# Side-chain requirements for a minibinder against tRNA 2-selenouridine synthase

An arginine, just beyond a loop containing cysteine, tryptophan and paired glycines, marks an otherwise largely helical site on tRNA 2-selenouridine synthase from Bacilli. This enzyme is the target of a 90-residue helical minibinder.

Target sequence: MFQDLNIQELLERHARGELMLVDVRSPAEFAEATIPGSVNIPIFDNTERAEVGTLYKQVSVDAAKERGLEIVSSKLPRFIKQFQQYDSQLAVFCWRGGMRSKTTATLLSLMGIRAFRLAGGVRAYRKWVVERLSQYDFHPRAVVLGGNTGSGKTYILHRLKEQGYPILDLEAAAGHRGSIFGEIGLQSNNQKSFDSLLLSQLEEAADAPYVVMEAESRRIGKILLPEFVMQAKISGIHIIVQLPLHERVRIIMEEYRPEEHKEQCLEAFVKIKNRIHTPVAAEIERHLLNDEYEEAIRLLIEYYYDPRYKYMEQTYIEEPIIIEADCVEAAVEAVKRHLNLVFSV

Starting binder: MLEILRRLFERLKRFFRRRRRSGSDDDDDDLNALAFVATLFLRALKRGTNPSVRRLRDEAADYFERNYGMSEEEMKEHAPEMVFKMLFED

Modelled complex:
């Protein structure tokens, strides 16, 4: 027939490239949270589940069962065919290792497709992630990038990643930029997805002597950072990046692309305009309405962000290192130079 | 599509034959899953109007009834509960 894998065996084989992970839950279930690296081949799609759910509530249990049986049987060859596109061994899973994954694994075994089933399903994976994070033994030294809004922290972090430096990209894992505008142009992640992405990054960098990350509060939008991350930031090396105003405006324009997200920008501004001196807030709003984003951003930096920026050095053990640069590219090189000097790897 | 269904039929016959030779399996859930798949297979064949599909359907239904006592009515008894588990219990 087929064999079950536990979550640890599954993850080890997947990391070695030996398994393709297949989530057979509905597309909505898959989109909410899944095992990273999985593809979705649903046995019931969202429309089919809704149809059967309506029959269940408005007709009878027997009508729902019969319709569900018809749906699955009618698509059987097409369902099987979707799995034939993969050359590797497959591991199939649903929520808790119930009938969706068992039926799929049985079908694949009968068709001579080498398949495993994840014992306990996505629920076992979720439990494993929670346990791993709660007991995580963080070894690398944290290198924390700080600075005012538009100081290029995200750009620097991404350039370091491209060049093979060890980093934790907490904002990418959260789908958020750590401000009231933080979801503009990004898809927000829930805590479940954040935890999975964080754990993946932590394990990738586990043997590094250091990891670079941004200076974030305990919360990034709706996401809560683990305590061990906060403790690592407190005891780490802090680098404060300072760029001229015109460069900060340029970076914000490139990062947020406000011309592509005007309605989101206006909605976000409404939430903070009462915190800004009324004539200035009116001017910012006018600029946003008239597509004058550089001017709106300059005023937001001057009258909202910079006055509210607080240096977090009171909780840090070591004095921060200040990097002043004329452009973000020069800041990247200065950060690299410092990292290479301090850490000989 | 008919080729996939013919292959599935040959494999179902092979797995049912193997289980009978080895005696009772130590997990009834595995046998129930196999019977459920057989039910899905037979119902998939019912949808086809092609003469070759109808012939395969009649052949398969006769095979399972004669060799394992699995009539369409007997398979119908268990399949709805398994569909319920797929939809509502995961």
């Amino acid at each position: 027939m087929f064999q079950d894998l536990n979550i640890q065996e599954l993850l080890e084989r997947h990391a070695r490239g030996e398994l393709m992970l297949v989530d057979v839950r509905s597309p909505a279930e898959f989109a909410e949270a899944t095992i990273p690296g999985s593809v979705n081949i649903p046995i019931f799609d969202n429309t089919e589940r809704a149809e059967v759910g309506t029959l269940y509530k408005q007709v009878s249990v027997d009508a729902a069962k019969e319709r569900g049986l018809e749906i699955v049987s009618s698509k059987l060859p097409r369902f099987i065919k979707q799995f034939q596109q993969y050359d590797s061994q497959l591991a199939v899973f649903c929520w808790r290792g119930g009938m969706r994954s068992k039926t799929t694994a049985t079908l694949l075994s009968l068709m001579g497709i080498r398949a495993f089933r994840l014992a306990g399903g996505v629920r076992a994976y979720r439990k494993w992630v929670v346990e791993r994070l709660s007991q995580y033994d963080f070894h690398p030294r944290a290198v924390v990038l700080g600075g005012n809004t538009g100081s290029g922290k995200t750009y620097i972090l991404h350039r370091l990643k491209e060049q093979g430096y060890p980093i934790l990209d907490l904002e990418a894992a959260a789908g958020h930029r750590g401000s009231i505008f933080g979801e503009i142009g990004l898809q927000s992640n829930n805590q479940k997805s954040f935890d999975s992405l964080l754990l993946s990054q932590l394990e990738e960098a586990a043997d590094a002597p250091y990891v670079v990350m941004e200076a974030e509060s305990r919360r990034i939008g709706k996401i809560l950072l683990p305590e061990f991350v906060m403790q690592a930031k407190i005891s780490g090396i802090h680098i404060i990046v300072q760029l001229p105003l015109h460069e900060r405006v340029r970076i914000i324009m490139e990062e947020y692309r406000p011309e592509e997200h005007k309605e989101q920008c206006l909605e976000a501004f409404v939430k903070i305009k009462n915190r800004i001196h009324t004539p200035v807030a009116a001017e910012i709003e006018r600029h946003l309405l008239n597509d004058e984003y550089e001017e709106a951003i300059r005023l937001l930096i001057e009258y909202y962000y910079d006055p509210r920026y607080k240096y977090m050095e009171q909780t840090y053990i070591e004095e921060p290192i200040i990097i002043e640069a004329d452009c973000v590219e020069a800041a990247v090189e200065a950060v690299k130079r410092h990292l290479n000097l301090v850490f000989s790897v | 599509m008919l080729e996939i269904l013919r292959r599935l039929f040959e494999r179902l016959k092979r797995f049912f034959r193997r289980r009978r030779r080895s005696g009772s399996d130590d997990d009834d859930d595995d046998l129930n899953a196999l019977a459920f798949v057989a039910t899905l297979f037979l119902r998939a064949l019912k949808r086809g109007t092609n003469p070759s599909v109808r012939r395969l359907r009649d052949e398969a239904a006769d095979y399972f009834e004669r060799n394992y006592g699995m009539s369409e009515e007997e398979m119908k008894e268990h399949a709805p509960e398994m569909v319920f588990k797929m939809l509502f219990e995961d």

All structures and binding changes described here come from computational prediction, not from experiment. Each mutant is made from, and compared with, the working design, meaning the best binder so far. Initially this is the starting sequence, which cannot be placed on the target with confidence.

## Nonpolar positions across the binder's helices

The first mutant changes F to A at position 36, in helix 2, and the predicted result is impaired binding. The swap cuts an aromatic side chain back to a methyl group, but neither version docks reliably, so no particular lost contact can be blamed.

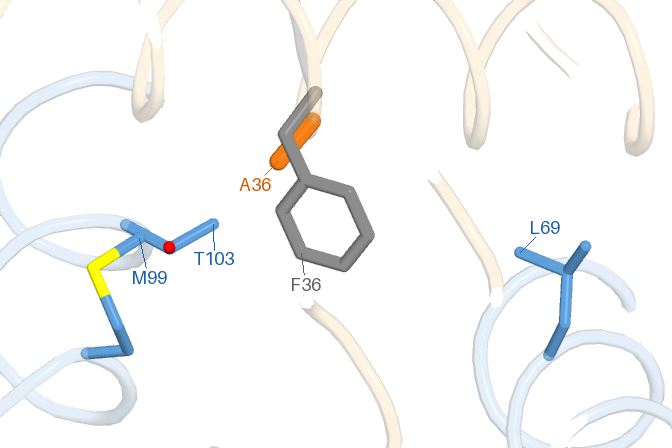
F to A at binder position 36, with the old side chain in gray, the new one in orange, and target L69, M99 and T103 in blue. The close-ups each come from a single predicted structure, whose polar contacts are dashed; the discussion ignores those that don't recur across predictions.

Predicted binding after L to W at position 34, also in helix 2, is weaker. Tryptophan needs more room than leucine, although the placement remains too uncertain to show whether crowding is responsible.

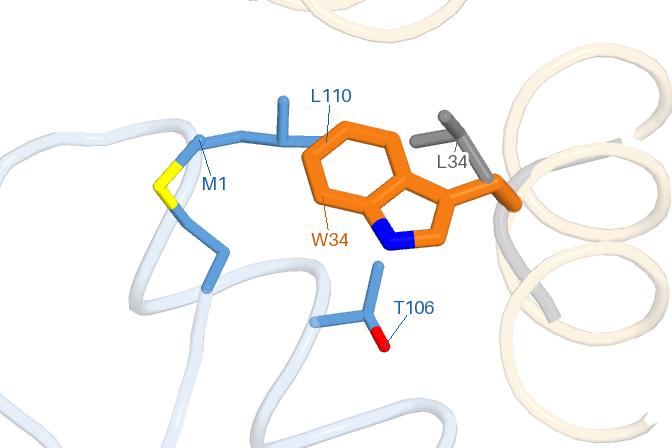
L to W at binder position 34, with target M1, T106 and L110.

L to Y at position 8, in helix 1, shifts computed binding unfavorably. A ring and a hydroxyl replace a branched hydrocarbon, again without dependable contacts to explain the loss.

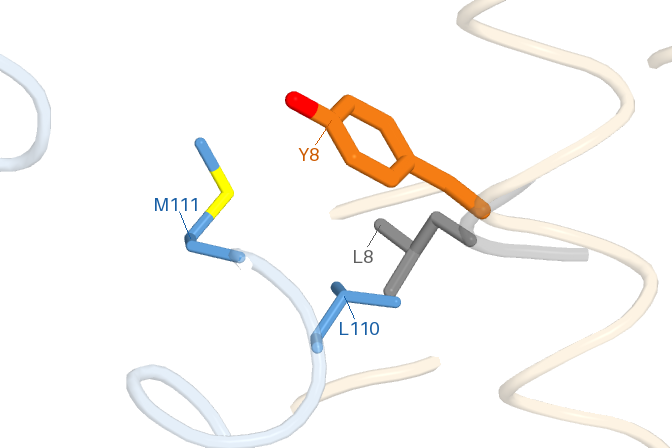
L to Y at binder position 8, with target L110 and M111 and the old binder overlaid on the new pose.

The next mutant changes F to M at position 88, in helix 4, and modelled binding suffers. Methionine is still hydrophobic but is more flexible than the flat ring it replaces. With the binder's orientation unresolved, the cause remains open.

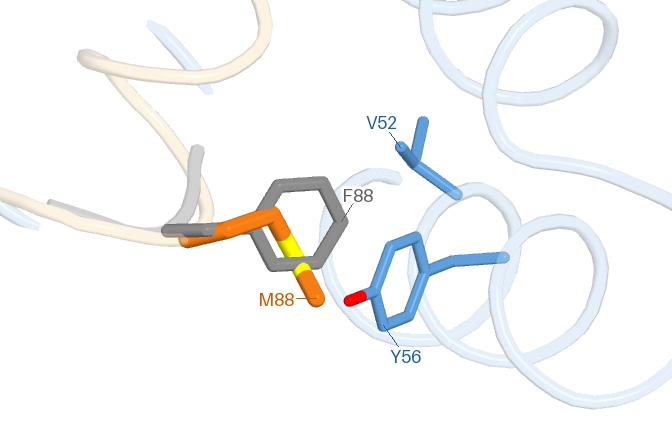
F to M at binder position 88, with target V52 and Y56.

## Along helix 2

Binding after D to F at position 30 is predicted to be weaker. Trading a carboxylate for an aromatic ring adds nonpolar surface to helix 2, yet gives the binder no well-defined seat on the target.

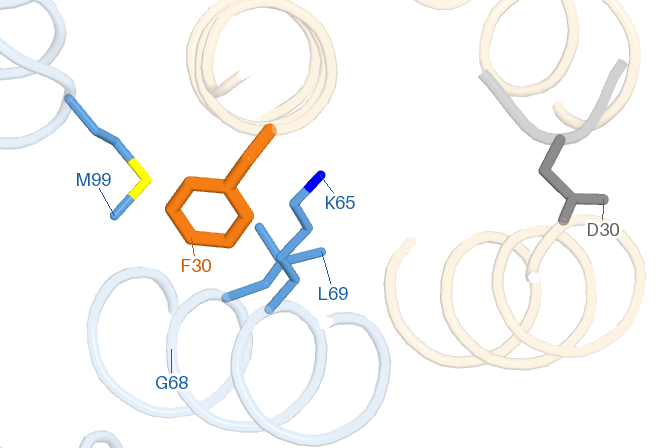
D to F at binder position 30, with target K65, G68, L69 and M99 and the old binder superimposed on the new pose.

R to E at position 47 leaves predicted binding about where it was. The new glutamate makes no persistent contact with the target, which may be why reversing the charge matters so little. The swap is not retained.

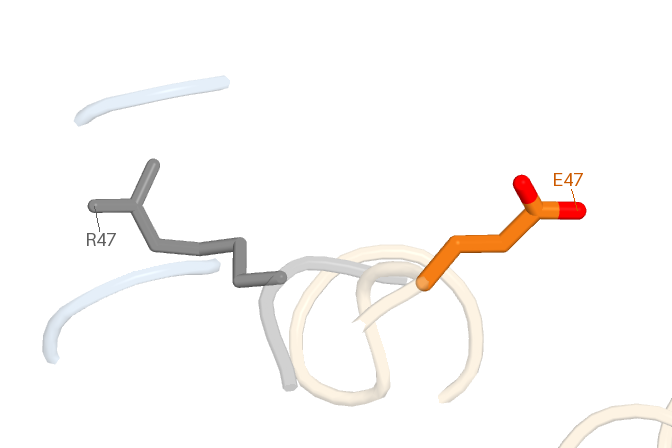
R to E at binder position 47, with the old binder overlaid on the new pose and no target residue near enough to draw.

A double mutant combines R to I at position 47 with M to P at position 86, and the expected consequence is poorer binding. Proline lacks the backbone NH used in helical hydrogen bonding and could disturb helix 4. However, neither swap is tested alone, and no trustworthy complex emerges. The starting sequence remains the working design.

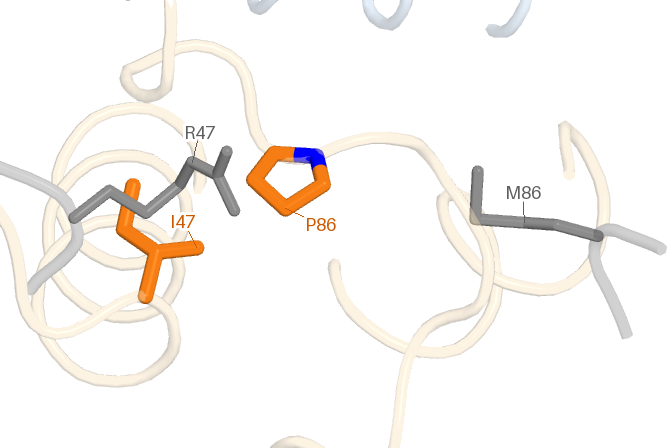
R to I at binder position 47 and M to P at position 86, with the old binder superimposed on the new pose and no target residue within drawing range.

Computed binding after R to E at position 43 is stronger. Where the parent has no reliable placement, the mutant rests E43 against target L69. Simple charge pairing does not explain this, since leucine is neutral and nearby target E66 and E70 are acidic. The shorter side chain may fit better, or may ease repulsion within the arginine-rich binder. This mutant becomes the working design.

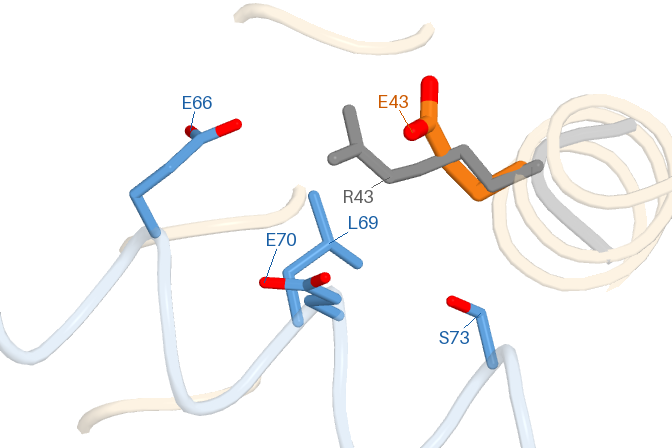
R to E at binder position 43, with target E66, L69, E70 and S73.

L to A at position 40, placed in this new background, shifts predicted binding sharply for the worse. Binder L40 lies against target V72, whereas with alanine the binder no longer docks convincingly. The leucine probably supplies a hydrophobic anchor that a methyl group is too short to replace, and it stays.

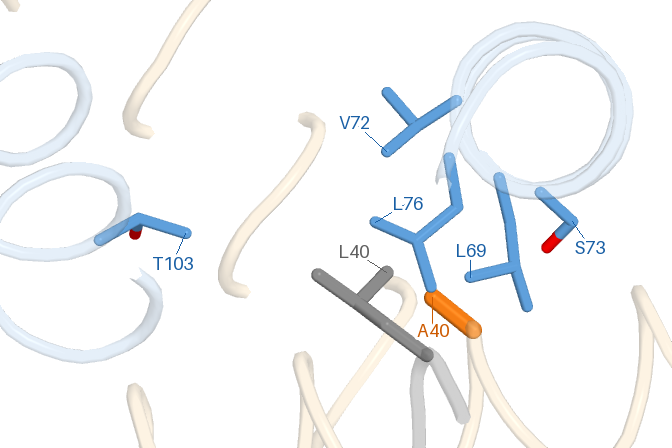
L to A at binder position 40, with target L69, V72, S73, L76 and T103.

## Helix 4 and the C-terminus

The binder is next changed from P to L at position 80, and a large predicted enhancement follows. Proline touches only target K65; leucine keeps that contact and extends to E66 and L69, although binder A79 loses its own contact with L69. Leucine can cover both the target leucine and the hydrocarbon stems of its charged neighbors, and it may also suit the backbone of helix 4 better. L80 joins E43 in the working design.

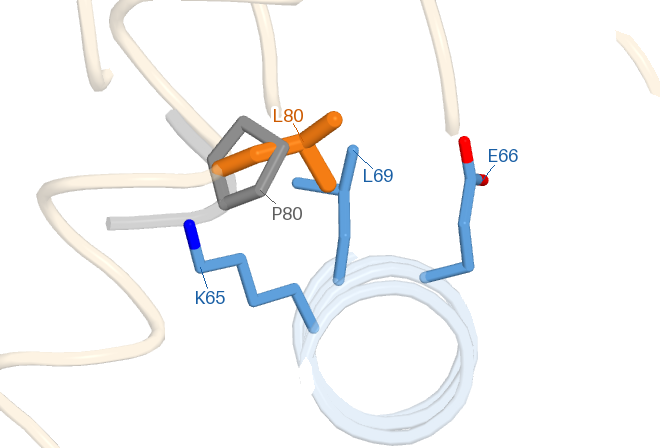
P to L at binder position 80, with target K65, E66 and L69.

Modelled binding after D to W at position 90 is weaker. The terminal aspartate nestles against target C94, G98 and R100, forms a salt bridge with R100, and hydrogen bonds to the backbone of M99 and R100. Its own backbone also bonds to R100. Tryptophan instead leans on target R49, with backbone hydrogen bonds to W95 and R96. Elsewhere, binder I4 gains target I80 while binder F88 loses target V52. The new contacts apparently cannot replace a small acid matched to an arginine and to backbone donors, so D90 is kept.

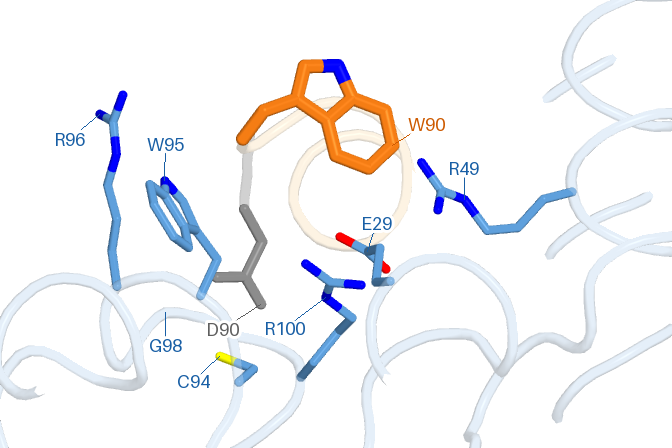
D to W at binder position 90, with target residues including R49, C94, W95, R96, G98 and R100.

## Valines facing the target's helices

V to N at position 37, in helix 2, moves computed binding steeply downward. Valine sits against target T106, L107 and L110. Asparagine still meets both leucines and adds a hydrogen bond to the backbone of T103, but gives up T106. Target M99 also loses its contact with binder F36 and its hydrogen bond with binder D90. Burying a polar amide among leucines probably costs more than the new bond returns, and valine remains.

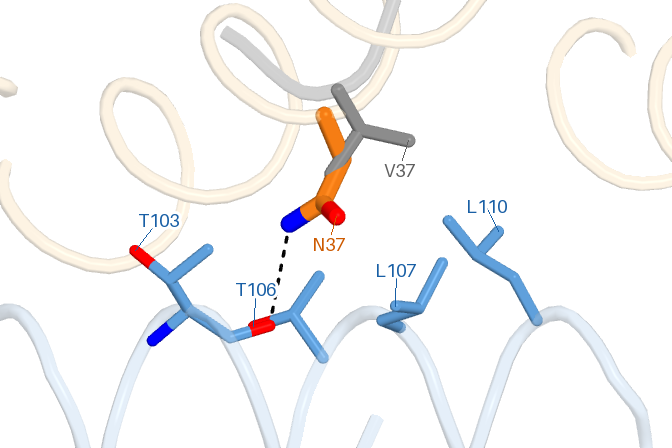
V to N at binder position 37, with target T103, T106, L107 and L110.

The next mutant pairs V to I at position 83 with F to Y at position 84, and predicted binding improves. V83 touches target G68 and L69, while the larger isoleucine also reaches K65 and V72. Y84 keeps the same partners as phenylalanine, target V61 and K65. Further away, binder I4 gains target I80 and binder M86 gains target T103, whereas binder F88 leaves V52 and D90 loses its bonds to the backbone of M99 and R100. Fuller hydrophobic packing is a plausible explanation, but neither swap can be credited separately. Both enter the working design.

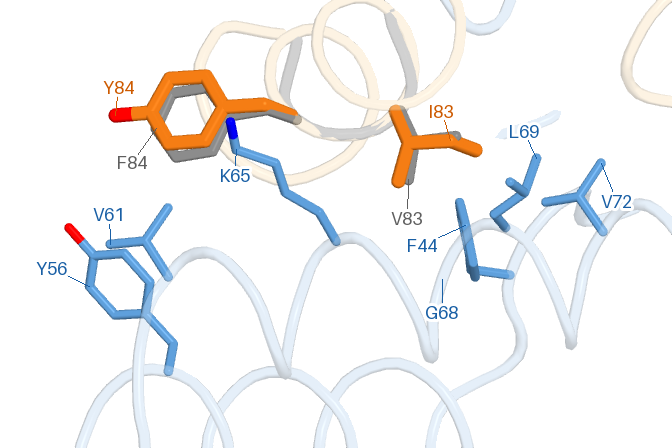
V to I at binder position 83 and F to Y at position 84, with target F44, Y56, V61, K65, G68, L69 and V72.

## Helix 1 and its neighbors

Expected binding after F to E at position 15, together with A to T at position 33, is about the same. Binder F15 contacts target M1 and L110, and glutamate retains only M1. Threonine, meanwhile, settles against target K102 and T106, which alanine merely grazes. Binder D90 regains its bond to the R100 backbone, but binder L34 loses target M1 and binder V37 loses target L110. Gains and losses may cancel, or both swaps may matter little. Neither is carried forward.

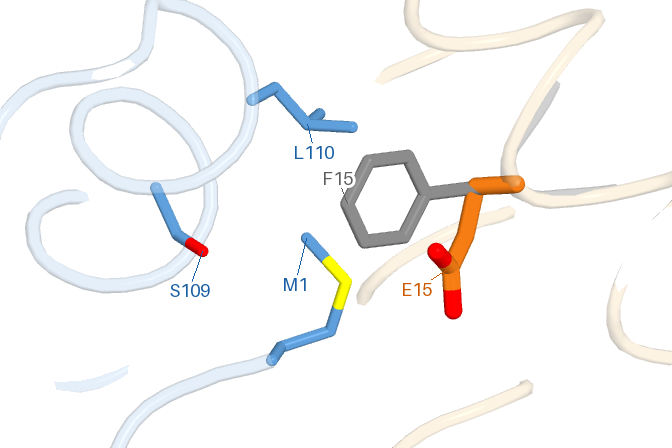
F to E at binder position 15, with target M1, S109 and L110.

L to Y at position 5 shifts modelled binding unfavorably. Either side chain touches target P77, but with tyrosine the neighboring binder I4 loses both P77 and I80. A new hydrogen bond from binder R11 to the backbone of target S109 seems insufficient compensation. The bulkier ring may displace this end of helix 1, and leucine is retained.

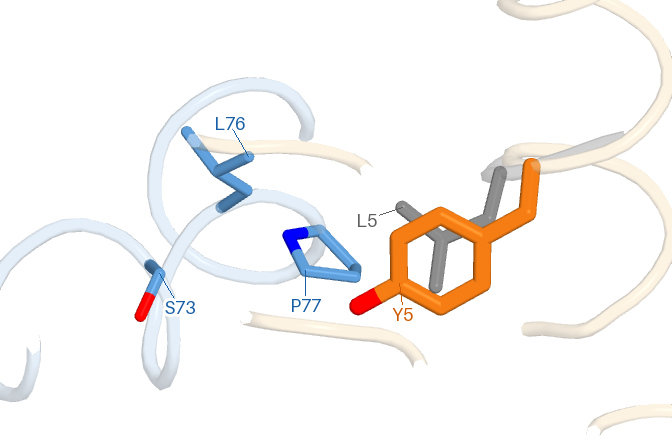
L to Y at binder position 5, with target S73, L76 and P77.

## The assembled interface

The best design overall carries R to E at position 43, P to L at position 80, V to I at position 83 and F to Y at position 84. It is predicted to bind far better than the starting sequence, through a confidently modelled interface.

Final binder: MLEILRRLFERLKRFFRRRRRSGSDDDDDDLNALAFVATLFLEALKRGTNPSVRRLRDEAADYFERNYGMSEEEMKEHALEMIYKMLFED

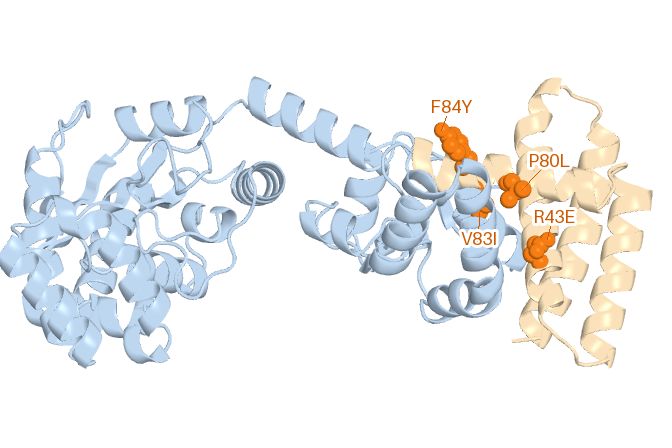
The whole final complex, with the target in pale blue, the binder in pale orange, and side chains that differ from the start as orange spheres.

The predictions favor a broad hydrophobic interface with a polar attachment at the binder's C-terminus. The target helix from K65 to V72 suits substantial aliphatic side chains, most clearly leucines at binder positions 40 and 80. Alongside them, I83 and Y84 are favored as a pair, and glutamate is preferred to arginine at position 43. Target L107 and L110 call for a nonpolar partner such as valine at binder position 37, while target R100 and the preceding loop favor aspartate at position 90.

In the final model, binder L8 meets target L110 and M111, L34 meets M1 and L110, F36 meets M99 and T103, and F88 meets Y56 and A64. These nonpolar residues appear worth keeping, although their swaps are assessed only in an uncertainly placed binder. The predictions discourage trimming position 40 to alanine, placing an amide at position 37, exchanging the terminal acid for a bulky ring, and enlarging the leucines at positions 5, 8 and 34 into aromatics.